Interviewer: A tryptophan in a helix marks this site on a DUF1877 domain-containing protein from Cyanophyceae.

The target sequence is: MGMTGNYRRISQEKLTELQNHPELINDFLFPAYEADQISELNGSYLDIDKTWHAIHFLLTGTIASGQPPLENVVMGGTPLGDPENPDFDFGPARFLNPSEVKEVSETISKISKAEFQSRFNPSQLVEAEIYPTLVWERGEAELEYLTNHFLGLVKFFQEAAKNREIVLLYIC

The starting 63-residue minibinder is: RRIEPPTDEEREEAYAYAYEKVTEVLKKFPDLPDNMIRIFVGLYAQQFWEKNYGGSFFFPRRR

Structure prediction before any mutation:
Amino acid sequence: MGMTGNYRRISQEKLTELQNHPELINDFLFPAYEADQISELNGSYLDIDKTWHAIHFLLTGTIASGQPPLENVVMGGTPLGDPENPDFDFGPARFLNPSEVKEVSETISKISKAEFQSRFNPSQLVEAEIYPTLVWERGEAELEYLTNHFLGLVKFFQEAAKNREIVLLYIC
Amino acid sequence: RRIEPPTDEEREEAYAYAYEKVTEVLKKFPDLPDNMIRIFVGLYAQQFWEKNYGGSFFFPRRR
């Protein structure tokens, strides 16, 4: 399915379990389809599809490292499990502690829909080779898709912050 | 759109492209953390594959 950005809200107890039992991480990140449908409905799992790189670029102005808290929306966090585990083609999942989640939530909540959309420049995305590279010339349709997923991230981080949760991030 | 897994030669081709692109990223971001480097290696391999063959470069792994 290409490279998707994935997010899970978890408790500190669950994070501790995964840290103590790294062999459980893969099954937790890739559960049965029915379990993910439940997690999506209750808001504990979010899949932003292939929008992660464009969202990162629109938030931070860079293809790679930016500054916290904005870089933490897509590419930040602390590695979970063995950073050299070969089963993770894009590196390990990463986690944000509740303080980091709160800071991300507060920061991206201040970005209105109109402000987010004003950052969209197809020529910049093409020049920076933002993944996926062949879509940005479609213009308004891609902007609407990016915007919907960005707003989904805002809602996701607001709920995580409200509940003082850990957020896991991973690309797969 | 390709459905078969990459051959060893096709893997080598995709990763050669990916490492070249990552080298350019490291010129701009010389202190890039290892986890971000792994993201970009995978990203550029997948981009190469989508452009040249279509479909997915990464297939489910059995362990």
């Amino acid at each position: 399915m290409g490279m998707t950005g994935n997010y899970r809200r978890i408790s500190q107890e669950k994070l501790t379990e995964l840290q103590n039992h790294p062999e459980l991480i893969n099954d937790f990140l890739f559960p049965a389809y029915e379990a993910d449908q439940i997690s999506e409905l209750n808001g504990s799992y979010l899949d932003i599809d292939k929008t992660w790189h464009a969202i990162h670029f629109l938030l931070t102005g860079t293809i790679a490292s930016g500054q916290p808290p904005l870089e933490n929306v897509v590419m930040g966090g602390t590695p979970l499990g063995d950073p050299e585990n070969p089963d993770f083609d894009f590196g390990p999942a990463r986690f944000l502690n509740p303080s980091e989640v709160k800071e991300v939530s507060e920061t991206i909540s201040k970005i209105s829909k109109a402000e987010f959309q004003s950052r969209f420049n197809p020529s910049q995305l093409v020049e920076a080779e933002i993944y996926p590279t062949l879509v940005w010339e479609r213009g308004e349709a891609e902007l609407e898709y990016l915007t919907n997923h960005f707003l989904g991230l805002v809602k996701f981080f607001q709920e995580a912050a409200k509940n003082r949760e850990i957020v896991l991030l991973y690309i797969c | 759109r390709r459905i078969e897994p990459p051959t060893d030669e096709e893997r080598e081709e995709a990763y050669a492209y990916a490492y070249e692109k990552v080298t350019e990223v490291l010129k701009k971001f010389p202190d890039l953390p290892d986890n971000m480097i792994r993201i970009f290696v995978g990203l550029y391999a997948q981009q190469f594959w989508e452009k040249n063959y279509g479909g997915s470069f990464f297939f489910p792994r059995r362990r």

Designer: Every structure and binding effect here is inferred by computation, not observed. Each mutant is compared with the parent sequence, the best so far, and its swaps carry forward only if it improves on that parent.

Interviewer: How does Pro33→Ser + Ser56→Asp fare against the target?

Designer: About equally, by prediction. Both are loop positions. Ser33 gives up proline's faint touch on target Ser65, while Asp56 turns a glancing contact with target Met1 into a backbone hydrogen bond.

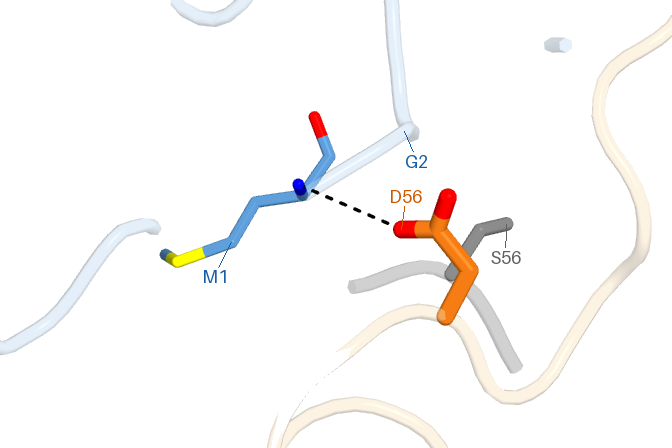
Ser56→Asp beside target Met1 and Gly2, with the old side chain gray, the new one orange and target residues blue. Throughout, dashed lines are the polar contacts of just the one model drawn; a bond that most other predictions lack is treated as absent in the text.

Interviewer: Is Leu43→Phe + Arg61→Met predicted to bind more strongly?

Designer: No, far more weakly, with no reliable placement. Leu43, in the second helix, lies against target Met3, Trp52 and Tyr131, and loop residue Arg61 pairs with target Asp89. Crowding by the ring or loss of that salt bridge could be responsible.

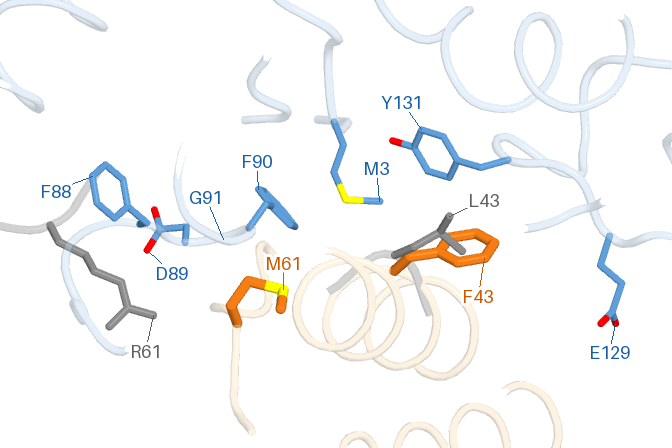
Leu43→Phe + Arg61→Met near target Met3, Asp89 and Tyr131.

Interviewer: Is the interaction likely to be reinforced by Ser56→Asn?

Designer: No, it is predicted to stay as is. Asparagine rests more fully on target Met1 than serine does, without evident benefit.

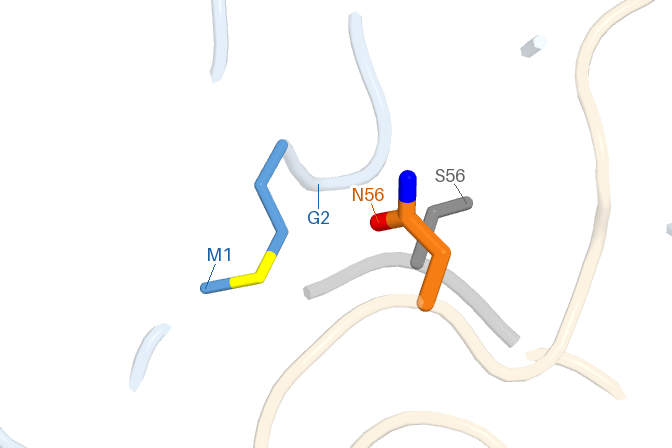
Ser56→Asn beside target Met1 and Gly2.

Interviewer: Is Phe29→Lys + Gln46→Trp expected to bind worse?

Designer: Yes, far worse, and its modelled position is uncertain. Loop residue Phe29 covers target Thr62, Ile63 and Ala64, while Gln46, in the second helix, meets target Met3. A charge may suit that mostly nonpolar patch poorly, or tryptophan may be too bulky.

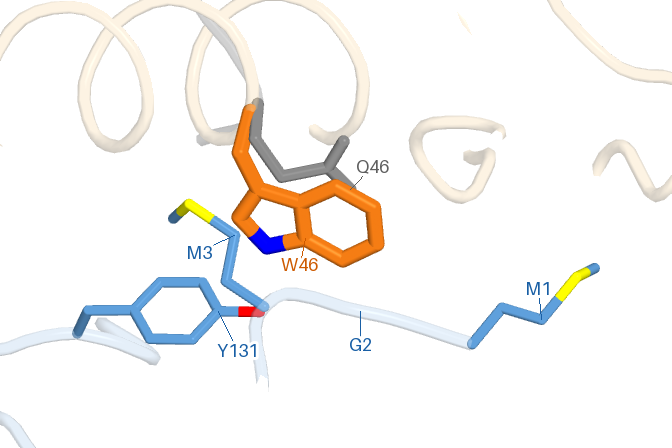
Gln46→Trp near target Met3 and Tyr131.

Interviewer: How does Lys21→Met + Glu50→Val compare with the parent sequence?

Designer: It is predicted to fare worse. Lys21, in the first helix, loses its salt bridge to target Glu129, and Glu50, in the second, its light touch on target Gly2 and Tyr131. The missing charge pair is a plausible cause, though neither swap is isolated.

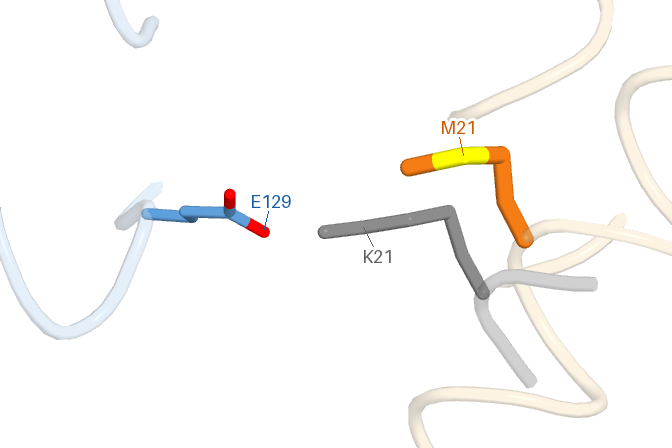
Lys21→Met beside target Glu129.

Interviewer: Is Tyr44→Val predicted to bind more strongly?

Designer: No, far more weakly, and no dependable complex emerges. Tyr44, in the second helix, has no consistent target contact here, so contacts don't explain this. Its ring may support the binder's own fold.

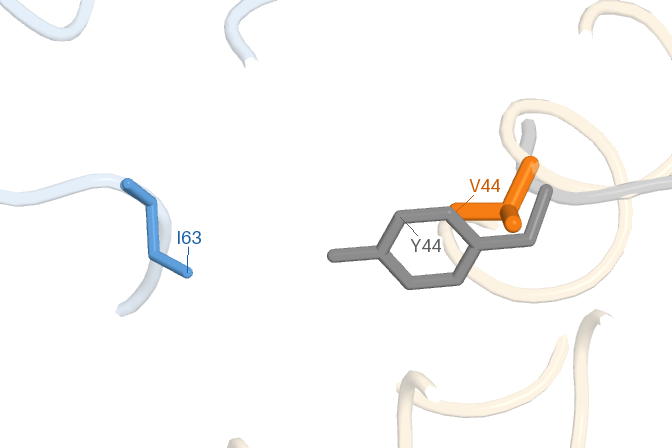
Tyr44→Val, laid onto the parent's pose, near target Ile63.

Interviewer: Is Leu43→Met likely to reinforce the interaction?

Designer: No, the prediction is about unchanged. Flexible, nonpolar methionine keeps leucine's target partners, Met3, Trp52 and Tyr131, and adds His53, while binder Met36 leaves target Ser65.

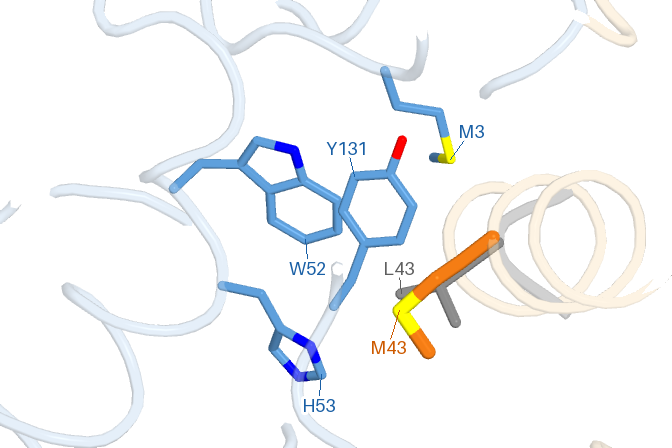
Leu43→Met among target Met3, Trp52, His53 and Tyr131.

Interviewer: Should we expect Arg38→Lys + Ser56→Asp to bind worse?

Designer: No, about equally in the model. Arg38, in the second helix, hydrogen-bonds to the target backbone at Pro83, Asn85 and Phe88. Lysine keeps the Pro83 bond and gains a salt bridge to target Glu84, while Asp56 bonds to the backbone of target Met1 and Gly2.

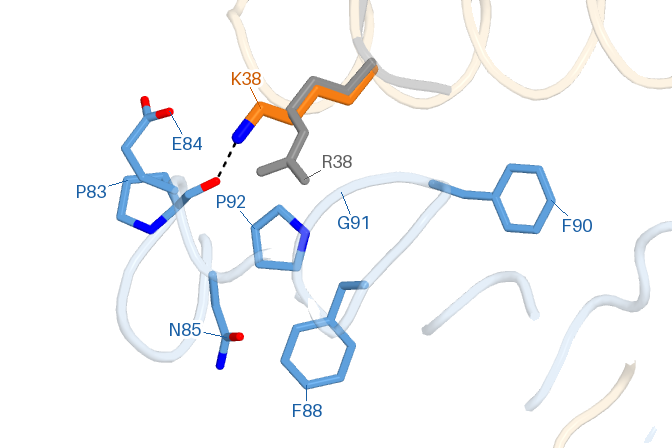
Arg38→Lys near target Pro83, Glu84, Asn85 and Phe88.

Interviewer: How does Arg38→Lys fare alone?

Designer: It is predicted to fare about equally. Lysine retains target Pro83 and Gly91, this time without the salt bridge, so arginine's additional hydrogen bonds seem dispensable. The starting design remains the parent sequence.

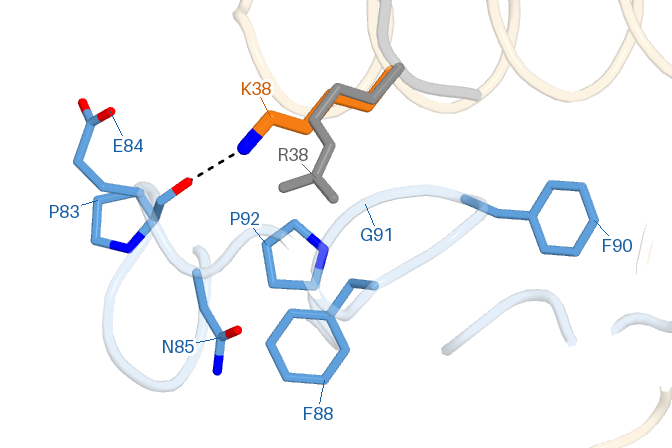
Arg38→Lys near target Pro83, Phe88 and Gly91.

Interviewer: Is Gly42→Ala + Gln47→Asn predicted to bind more strongly?

Designer: Yes, it appears to, and this mutant becomes the parent sequence. Both swaps lie in the second helix. Alanine's methyl settles against target Met3 and Phe90, which glycine only grazes, and may also steady the helix. The shorter Asn47 trades glutamine's contact with target Tyr131 for one with Thr133 and a hydrogen bond to Glu129's backbone. Binder Tyr17 also gains a hydrogen bond to that glutamate. Either swap could account for the gain.

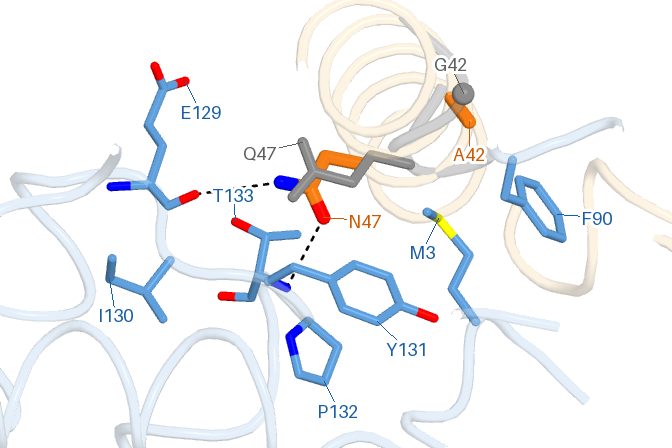
Gly42→Ala + Gln47→Asn near target Met3, Phe90, Glu129 and Thr133.

Interviewer: Is the interaction likely to be reinforced by Asn35→Tyr?

Designer: Yes, reinforcement is predicted, and the swap carries forward. Early in the second helix, asparagine rests on target Pro92. Tyrosine keeps that contact, reaches target Pro79 and Arg94, and hydrogen-bonds to Met75's backbone. A broad ring with a polar tip seems well matched to prolines beside an available backbone group.

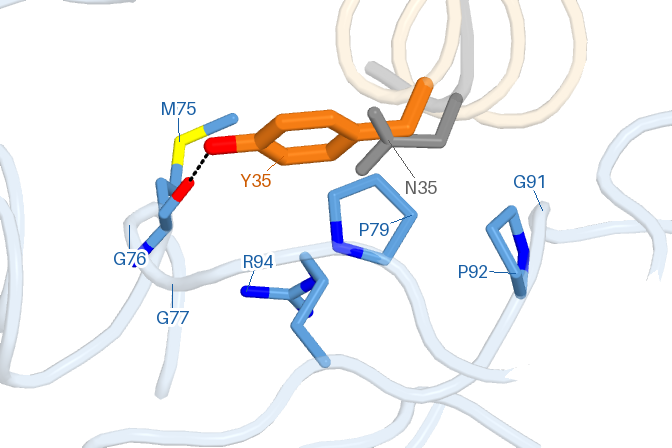
Asn35→Tyr among target Met75, Pro79, Pro92 and Arg94.

Interviewer: Is Ile39→Lys expected to bind worse?

Designer: Yes, far worse by prediction. In the second helix, isoleucine nestles against target Trp52, Met75 and Ile171. Lysine keeps only Trp52 and brings its positive charge near target Arg94. Lost hydrophobic packing and repulsion probably both contribute.

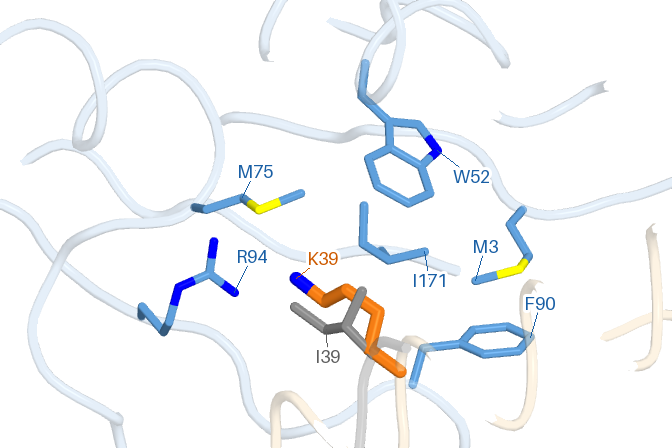
Ile39→Lys among target Trp52, Met75, Arg94 and Ile171.

Interviewer: How does Arg38→Lys + Leu43→Met fare against the parent sequence?

Designer: About equally, as computed. Lys38 loses arginine's backbone hydrogen bonds but stays against target Gly91, and Met43 preserves leucine's contacts. That agrees with each swap alone.

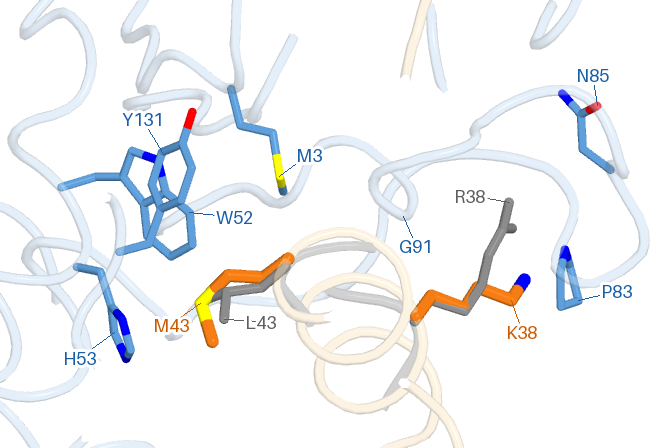
Arg38→Lys + Leu43→Met near target Trp52, Pro83, Gly91 and Tyr131.

Interviewer: Is Phe29→Val + Gln46→Met predicted to bind more strongly?

Designer: No, much more weakly. Valine only skims target Ala64 and Ser65, abandoning the ring's hold on Thr62 and Ile63. Met46 keeps target Met3 and Tyr131 and adds Gly2. That points toward the lost ring, although position 46 also changes in both mutants lacking it.

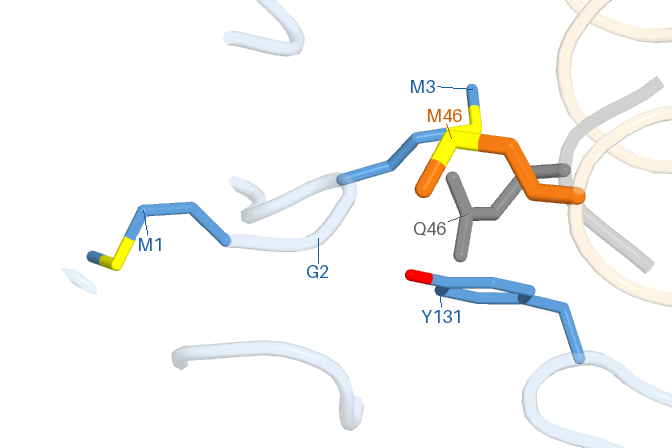
Gln46→Met near target Gly2, Met3 and Tyr131.

Interviewer: Is Phe29→Tyr + Leu43→Val likely to reinforce the interaction?

Designer: No, it is expected to stay much the same. Tyr29 holds target Thr62 and Ala64 but loses Ile63. The smaller Val43 holds target Trp52 and Tyr131 but loses Met3 and His53. A new salt bridge from binder Lys51 to target Glu129 may compensate.

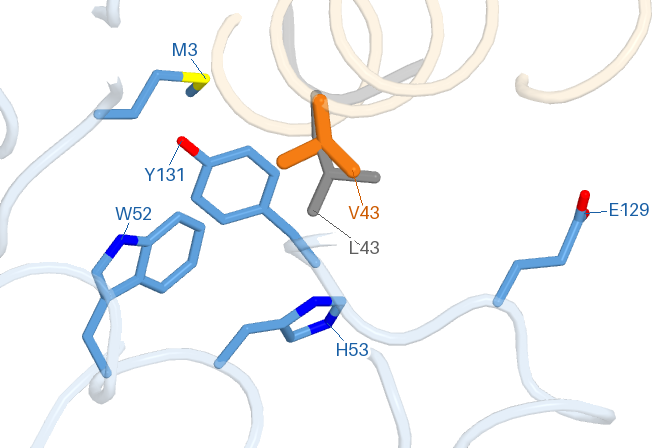
Leu43→Val near target Met3, Trp52, His53 and Tyr131.

Interviewer: Should we expect Phe40→Met + Ser56→Phe to bind worse?

Designer: No, it is predicted to bind better, and both swaps stay. In the second helix, Met40 keeps target Ile63 and Ala64 while releasing Met75. Phe56 extends the loop's contact from target Met1 to Gly2, and binder Tyr17 and Tyr44 now lean on target Glu129. Broader loop coverage or a more adaptable side chain at 40 may help, but their effects cannot be separated.

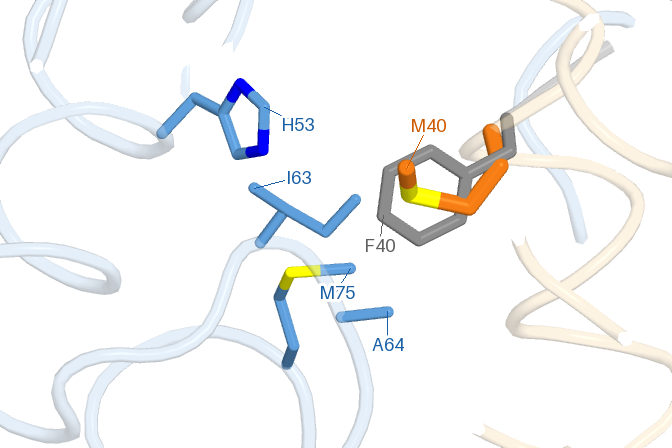
Phe40→Met near target Ile63, Ala64 and Met75.

Interviewer: Which design is best overall?

Designer: The one carrying Asn35→Tyr + Phe40→Met + Gly42→Ala + Gln47→Asn + Ser56→Phe. It is predicted to bind far better than the start, with a confidently modelled interface.

Its sequence is: RRIEPPTDEEREEAYAYAYEKVTEVLKKFPDLPDYMIRIMVALYAQNFWEKNYGGFFFFPRRR

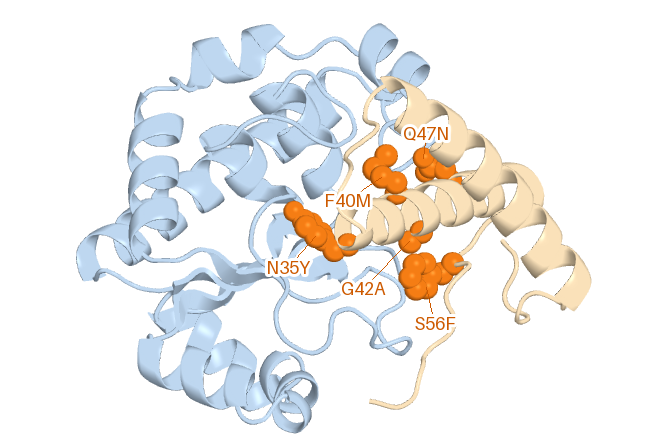
The final complex, with the target pale blue, the binder pale orange and side chains that differ from the start as orange spheres.

Interviewer: What does this target want from a binder?

Designer: The predictions favor a helix presenting a nonpolar face to target Trp52, with isoleucine at binder position 39 and leucine or methionine at 43, where valine is also tolerated alongside Tyr29. Tyr35, reaching the target's prolines, is the one gain traced to a single swap. Ala42 with Asn47, and Met40 with Phe56, are favored as pairs.

Around that core, they support an aromatic ring at 29, tyrosine at 44, arginine or lysine at 38, and probably Lys21 facing target Glu129. They argue against lysine at 39 and valine at 44. Less certainly, because those swaps come paired, they also discourage losing the ring at 29, placing bulky rings at 43 or 46, and removing the charge at 61.